# Tuning a nanobody against an HPr domain-containing protein

The starting design is a 124-residue nanobody modelled against a largely helical patch of an HPr domain-containing protein from Tissierellia. All structures and binding effects here come from computation rather than measurement.

Target sequence: MLREKVTVNFEIGLDARAAAMLLRNSIKFDSDIFLIKDKNKYNAKSILNILSMEAKNNDTIELEINGPDEKEAMIKLKEFFKKNQKELYTI

Starting nanobody: ELQLVESGGGLVQAGGSLTVSCAASGRLLSEFNAGWSRQAPGKERELVAGIMRSGSKIYADSVKGRFTISRDNAKNTLYLQMNSLKPEDTAMYYCAADGPNGRRRPSGLGIDYWGQGTQVTVSG

Co-folded model of the target and the binder:
Amino acid sequence: MLREKVTVNFEIGLDARAAAMLLRNSIKFDSDIFLIKDKNKYNAKSILNILSMEAKNNDTIELEINGPDEKEAMIKLKEFFKKNQKELYTI
Amino acid sequence: ELQLVESGGGLVQAGGSLTVSCAASGRLLSEFNAGWSRQAPGKERELVAGIMRSGSKIYADSVKGRFTISRDNAKNTLYLQMNSLKPEDTAMYYCAADGPNGRRRPSGLGIDYWGQGTQVTVSG
């Protein structure tokens, strides 16, 4: 199990488009992936759970990843959260 | 056990309006994060609108300003009011609900509970 902190760099927050992209990245991995904000745990493989976190720009969250591919998943999810909104939407 | 049944779909001309409804039973819908997803032919299912337990509402960019999600706790019913409909809105519309921590995963988008869907067809 891996735990690492990330900062949300999305100026309009984790909106529906960003949440869908996070989901798409999370479901590629066999590991359980959770987002922790204000002591609440949110499943990164559930679109409604991700949205219910109501993450905003500059929020600090913790990635908790546990499974056979947890190292690869952590690298991918950290890369996702390093982007700003413009970079995220420019694929 | 939460059960969801959609209704109100149909054929409507472009520029028209339609409201779809989702009746919940077995559990109170207010206990869940809820929303509407849609699936067009040959496309993946996408979240259209969500209403969180907190009351916060979220919309996909493609429907902002045209669609309104609402929840009537007394009727245990979720609504999607769709205005200014376009042919691109043609899809099967599904009611969706998930617990606060998403503990169950019966189907796509990691959502615990789905309805059977209601077809919305926009001509023109």
């Amino acid at each position: 199990m891996l735990r690492e902190k990330v900062t949300v760099n999305f100026e309009i927050g984790l909106d529906a488009r960003a949440a869908a992209m996070l989901l798409r990245n999370s479901i590629k991995f066999d590991s359980d992936i959770f987002l922790i904000k204000d002591k609440n745990k949110y499943n990164a493989k559930s679109i409604l759970n991700i949205l219910s976190m109501e993450a905003k720009n500059n929020d600090t969250i913790e990635l908790e990843i546990n499974g056979p591919d947890e190292k690869e998943a952590m690298i991918k999810l950290k890369e996702f959260f390093k982007k700003n909104q413009k970079e995220l939407y420019t694929i | 056990e939460l059960q969801l049944v959609e209704s109100g779909g149909g054929l409507v001309q472009a520029g028209g309006s339609l409201t779809v409804s989702c009746a919940a039973s077995g559990r109170l819908l207010s206990e869940f994060n809820a929303g509407w997803s849609r699936q067009a032919p040959g496309k993946e299912r996408e979240l259209v609108a969500g209403i969180m337990r907190s009351g916060s509402k979220i919309y996909a960019d493609s429907v902002k300003g045209r669609f309104t999600i609402s929840r009537d706790n007394a009727k245990n019913t979720l609504y999607l009011q769709m205005n200014s409909l376009k042919p691109e809105d043609t899809a099967m519309y599904y009611c969706a609900a998930d617990g606060p921590n998403g503990r169950r995963r019966p189907s796509g988008l990691g959502i615990d509970y789905w309805g059977q869907g209601t077809q919305v067809t926009v001509s023109g």

Numbering is sequential along each chain, not by an antibody scheme. The nanobody's third binding loop, CDR3, lies along target residues Ser46 to Asn49. Its Leu109 makes a backbone-to-backbone hydrogen bond with target Ile47, and its Ile111 rests against target Ile47 and Leu48. Binder Asp98 and the Gly110 backbone hydrogen-bond to target Ser46, while the backbones of binder Gly99 and Pro100 bond to target Asn49.

In CDR2, Met52 and Ile58 meet target Leu51, and Ser54 and Ser56 hydrogen-bond to target Glu54. Leu47 of the nanobody framework leans on target Leu48.

## Round 1: N33M+R105Y+L109V

N33M+R105Y+L109V likely disfavors complex formation relative to the starting design. Beforehand, Asn33 in CDR1 grazes target Leu48, Asn49 and Ser52, binder Arg105 has no lasting partner, and binder Leu109 makes its backbone bond. The variant cannot be placed reliably on the target, and no single mutation can be blamed. The starting design remains the current lead.

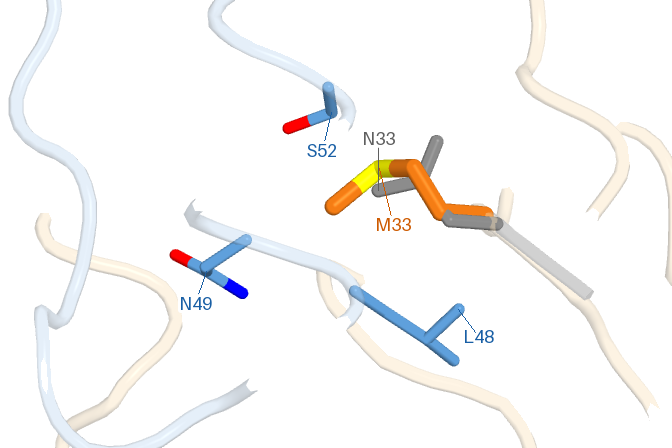
N33M is shown with the old side chain in gray, the new one in orange, and target Leu48, Asn49 and Ser52 in blue. Each close-up shows one of several predicted models, with close polar atoms joined by dashes; a bond that most other predictions lack is treated as absent in the text.

## Round 2: N33V+N101W+R105S

This variant may well bind far less tightly than the current lead. It trades two lightly contacting asparagines for hydrophobic residues, including a bulky tryptophan where binder Asn101 skims target Lys41, Asn43 and Asn49. No trustworthy pose emerges to explain the loss, and the mutations are dropped.

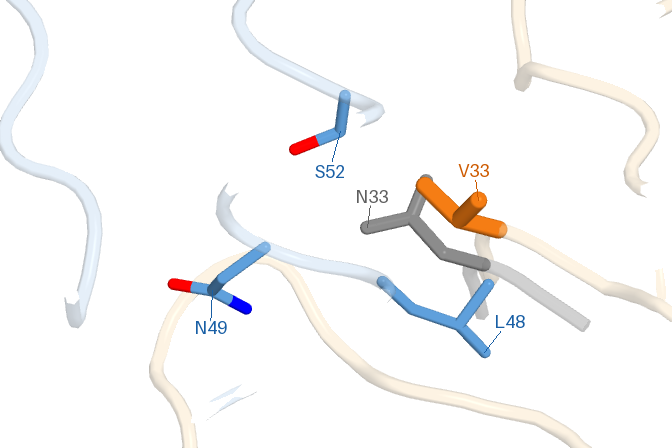
N33V is shown beside target Leu48, Asn49 and Ser52.

## Round 3: I58Y

Modelling I58Y suggests better binding. In CDR2, isoleucine lies against target Ala16 and Leu51, whereas tyrosine covers target Asp15 and Leu51. A broad ring with a polar tip plausibly suits this boundary between hydrophobic and charged surface. Framework Asp61 also gains a salt bridge to target Arg17, although binder Gly99 loses its bond to target Asn49. The I58Y variant becomes the current lead.

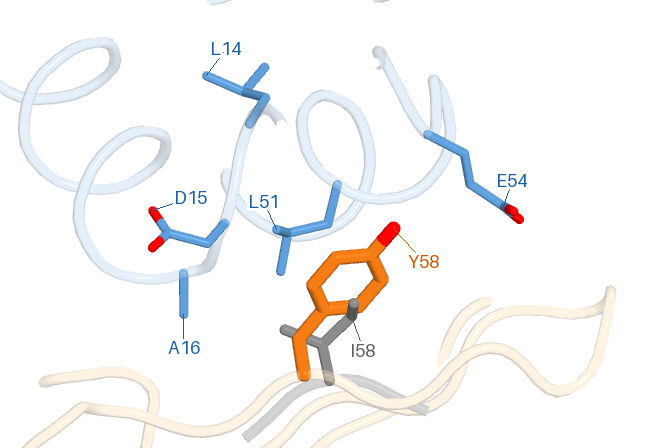
I58Y is shown among target Leu14, Asp15, Ala16, Leu51 and Glu54.

## Round 4: I111L

The binder bearing I111L is predicted to stick far worse than the current lead. Both isomers contact target Ile47 and Leu48 from CDR3. Elsewhere, binder Asn33 settles against target Leu48, and the salt bridge to target Arg17 disappears. Moving the side chain's branch point may shift how the whole nanobody sits. Ile111 stays.

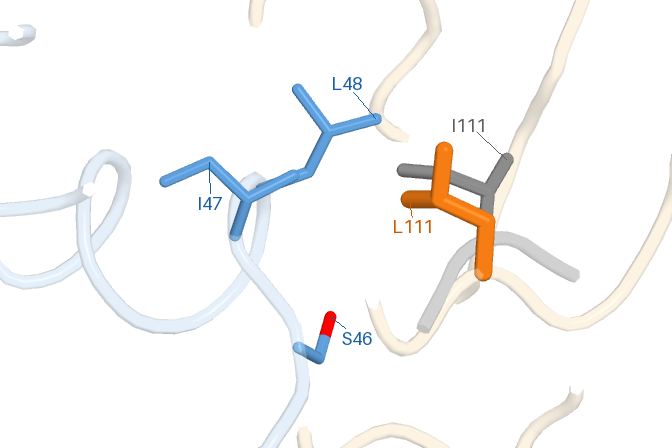
I111L is shown beside target Ser46, Ile47 and Leu48.

## Round 5: N33L

For N33L, we'd expect binding to be much weaker than the current lead's. Binder Asn33 only brushes target Leu48 and Ser52, yet replacing its amide with a similarly sized hydrocarbon leaves no dependable pose. Its polarity may matter, and the asparagine is retained.

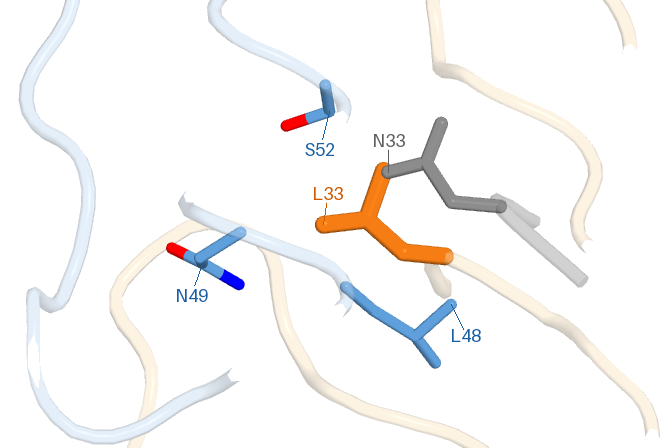
N33L is shown near target Leu48, Asn49 and Ser52.

## Round 6: N33S

N33S likely disfavors complex formation strongly. Serine keeps a polar group at the position facing target Leu48 and Ser52, but it is shorter, and again the pose is uncertain. Polarity alone seems insufficient, so the amide's reach or geometry may count too. The mutation is discarded.

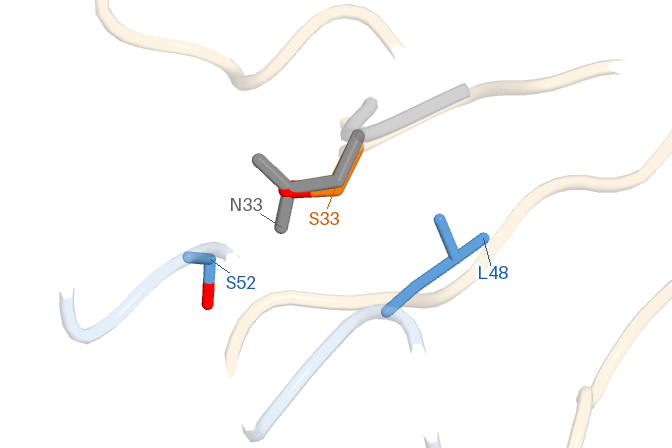
N33S is shown near target Leu48 and Ser52.

## Round 7: R104Y

Taken alone, R104Y may well leave binding about as tight as the current lead's. This CDR3 arginine makes only glancing contact with target Asn43, and tyrosine finds no steady partner. The position appears peripheral, and the mutation is not kept.

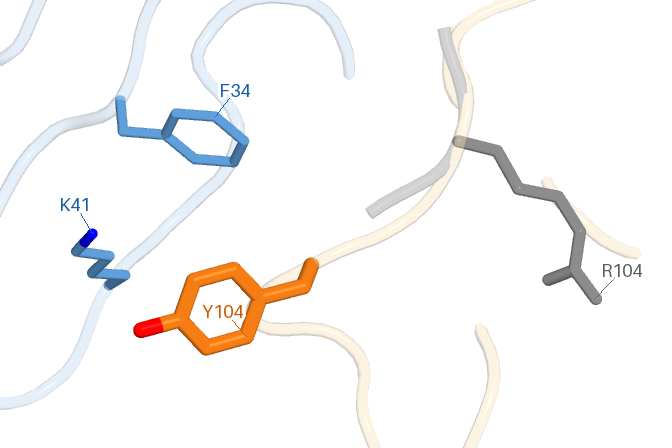
R104Y is shown with target Phe34 and Lys41, the old binder overlaid on the new pose.

## Round 8: L109I

Modelling L109I suggests essentially unchanged binding. Leucine rests on target Ile47 and shares a backbone bond with it, whereas isoleucine meets target Ile27. Framework Leu47 also leaves target Leu48. The new hydrophobic contact may offset these losses. Leu109 stays.

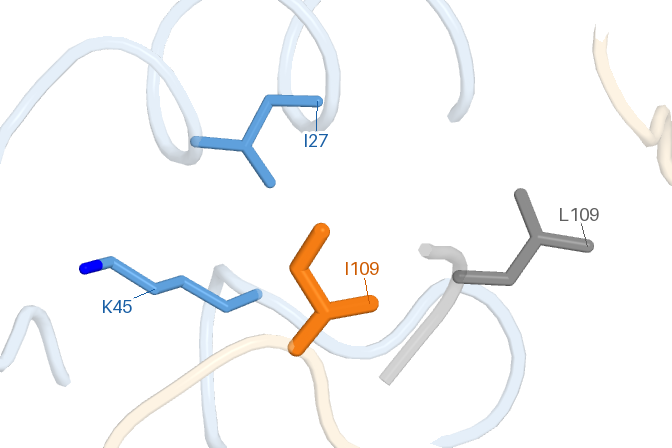
L109I is shown with target Ile27 and Lys45, the old binder overlaid on the new pose.

## Round 9: S56K+G102N+R105D

The binder bearing S56K+G102N+R105D is predicted to stick better than the current lead. Binder Ser56 hydrogen-bonds to target Glu54, while Lys56 lies against it. A positive charge near that acid could help, although no salt bridge is seen. Binder Tyr58 also gains a hydrogen bond to the backbone of target Leu51.

In CDR3, position 102 gives up faint contacts with target Phe34 and Asn49, and position 105 remains unengaged. Credit cannot be divided among the three mutations, and all are carried forward.

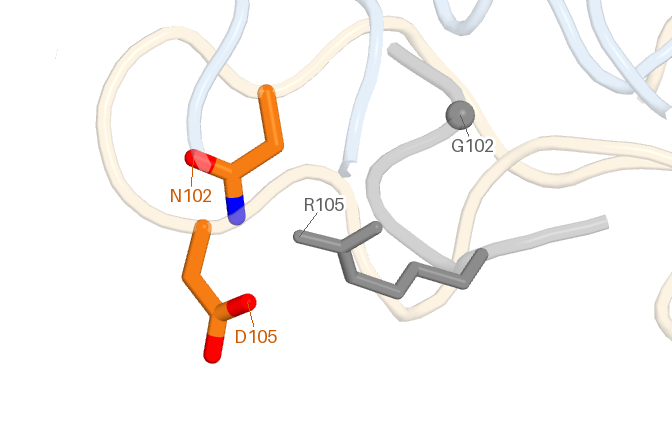
G102N and R105D are shown with the old binder overlaid on the new pose and no target residue near enough to draw.

## Round 10: N33L

For N33L on this updated background, we'd expect far weaker binding than the current lead's. Leucine now nestles against target Leu48, Asn49 and Ser52, where asparagine hardly reaches the surface. The added contacts do not explain the decline, a reminder that more packing need not mean a better fit. Asn33 stays.

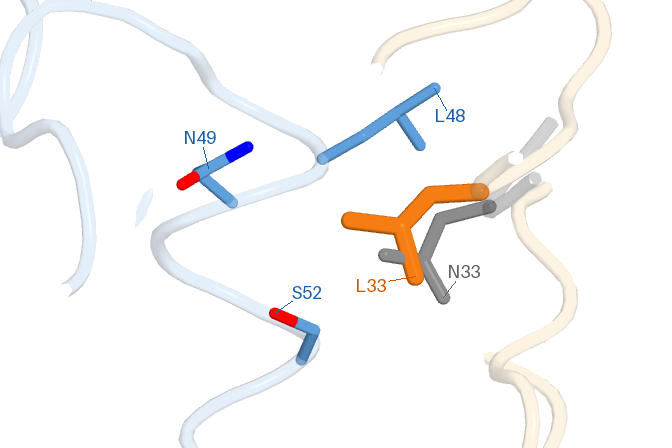
N33L is shown beside target Leu48, Asn49 and Ser52.

## Round 11: Y58T+N101S+I111V

Y58T+N101S+I111V likely disfavors complex formation by a wide margin. Binder Thr58 contacts target Ala16 and Leu51 but lacks tyrosine's hydrogen bond. Binder Ser101 loses a faint contact with target Asn49, and binder Val111 merely grazes target Leu48, abandoning Ile47. Shrinking these side chains probably costs more than a new salt bridge from framework Glu44 to target Arg24 returns. The set is rejected, its individual effects unresolved.

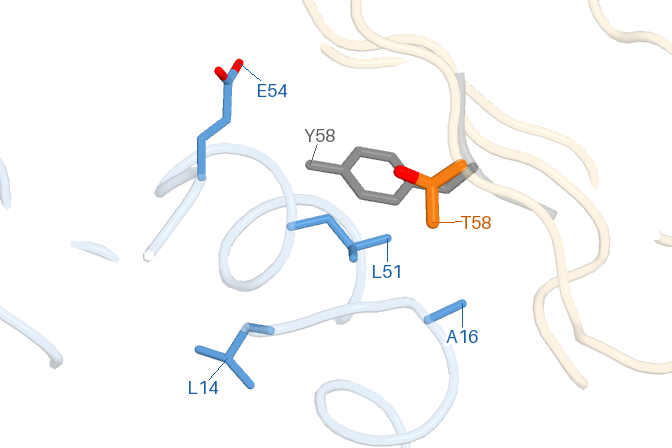
Y58T is shown among target Leu14, Ala16, Leu51 and Glu54.

## Round 12: G108P

The G108P variant may well bind about as tightly as the current lead. Neither residue engages the target steadily from this CDR3 position. Binder Leu109 gains contact with target Leu23, while binder Asp61 approaches the like-charged target Asp15, effects that might cancel. Gly108 stays.

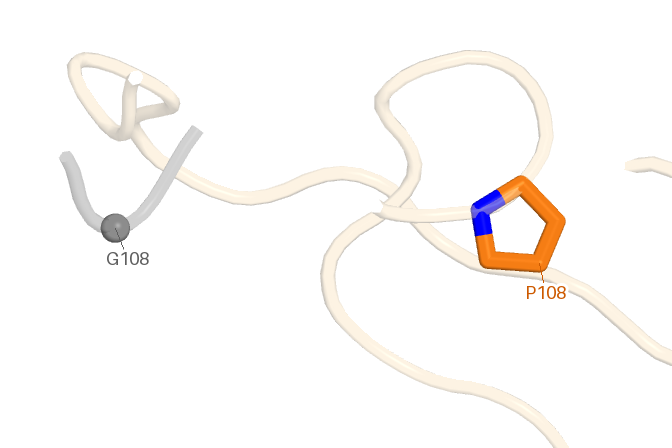
G108P is shown with the old binder overlaid on the new pose and no target residue within drawing range.

## Round 13: M52V

Modelling M52V suggests better binding. Both CDR2 side chains sit against target Leu51 and Ser52, so the contacts alone do not explain the gain. Compact, branched valine may fill the site with less flexibility to surrender than methionine. M52V joins the current lead.

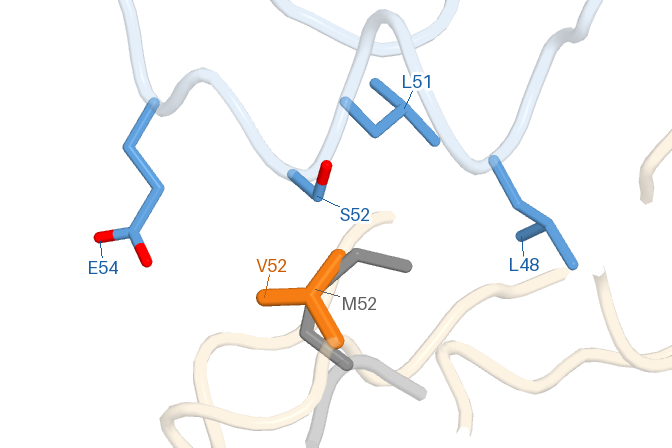
M52V is shown with target Leu48, Leu51, Ser52 and Glu54.

## Round 14: S54Y+Y58M+G110D

The binder bearing S54Y+Y58M+G110D is expected to stick far worse than the current lead. The replaced residues hydrogen-bond to target Glu54, Leu51 and Ser46, respectively. Disturbing several such anchors may unseat the binder, but without a credible pose the cause remains open. None is carried forward.

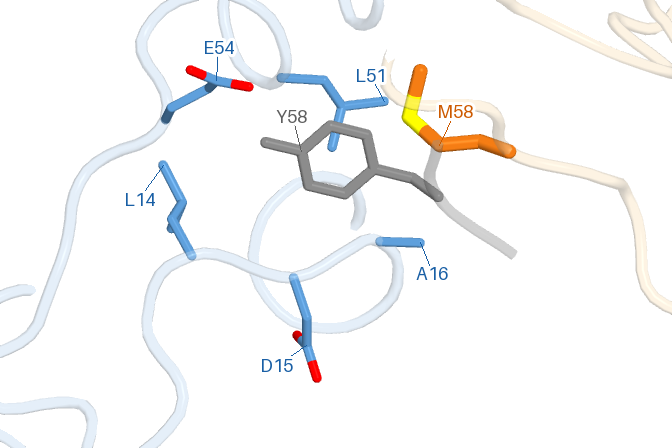
Y58M is shown among target Leu14, Asp15, Ala16, Leu51 and Glu54.

## Round 15: L109F

For L109F, we'd expect weaker binding than the current lead's. Phenylalanine reaches target Leu23 but gives up both packing and the backbone bond with target Ile47, and framework Leu47 leaves target Leu48. New hydrogen bonds from binder Asp98 and Gly99 apparently do not compensate. L109I tolerates similar losses, so the ring's bulk may be the difference. Leu109 stays.

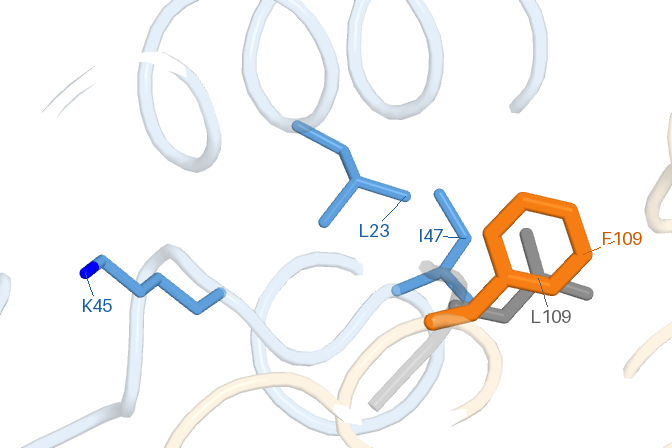
L109F is shown with target Leu23, Lys45 and Ile47.

## Round 16: S54Y

S54Y alone likely disfavors complex formation strongly. Serine's hydrogen bond to target Glu54 gives way to a marginal contact, probably because tyrosine holds its hydroxyl too far out. Binder Asp98 gains bonds to target Ser46 and the Asn49 backbone without rescuing the variant, which is dropped.

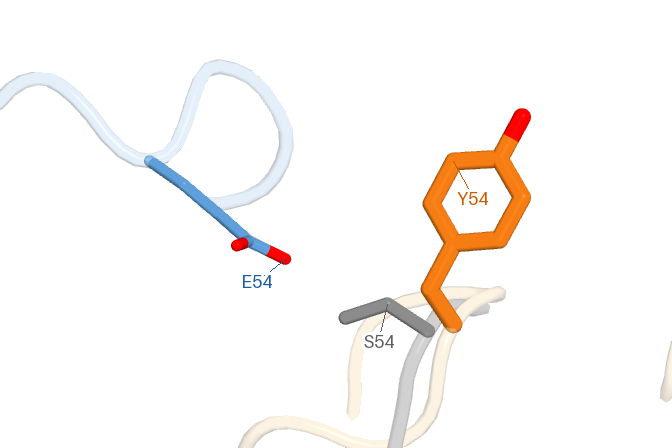
S54Y is shown beside target Glu54.

## The final design: M52V+S56K+I58Y+G102N+R105D

The best design is the lead from round 13. It has a confidently modelled interface and is predicted to bind far better than the start.

Final sequence: ELQLVESGGGLVQAGGSLTVSCAASGRLLSEFNAGWSRQAPGKERELVAGIVRSGKKYYADSVKGRFTISRDNAKNTLYLQMNSLKPEDTAMYYCAADGPNNRRDPSGLGIDYWGQGTQVTVSG

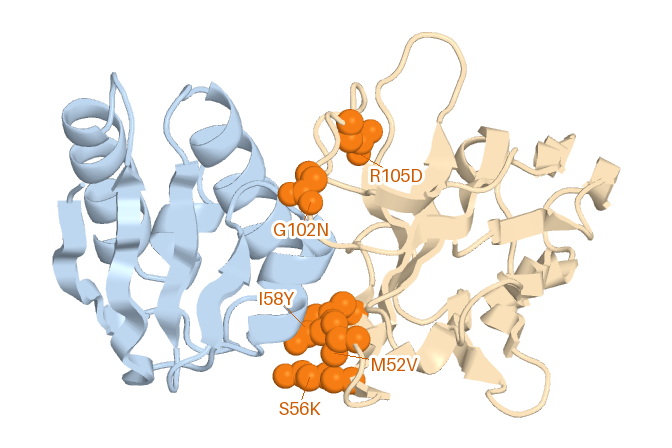
The final complex is shown with the target in pale blue, the binder in pale orange, and side chains changed from the start as orange spheres.

## What this target wants from a binder

The predictions favor close coverage of target Ile47, Leu48 and Leu51, bordered by polar contacts. In CDR2, that means compact valine at 52, serine at 54 to hydrogen-bond with target Glu54, and tyrosine at 58 to cover target Leu51 and bond to its backbone. Binder Lys56, Asn102 and Asp105 are supported only as a group.

In CDR3, the models favor isoleucine at 111 against target Leu48, and leucine or isoleucine at 109. In the final pose, binder Asp98 and the Gly110 backbone bond to target Asn49 and Ser46, respectively. Framework Leu47 adds hydrophobic cover, and framework Asp61 pairs with target Arg17.

The predictions argue against tyrosine at binder position 54, phenylalanine at 109 and even leucine at 111. They also favor keeping binder Asn33, since every variant that replaces it is expected to bind more weakly, however light its contacts look.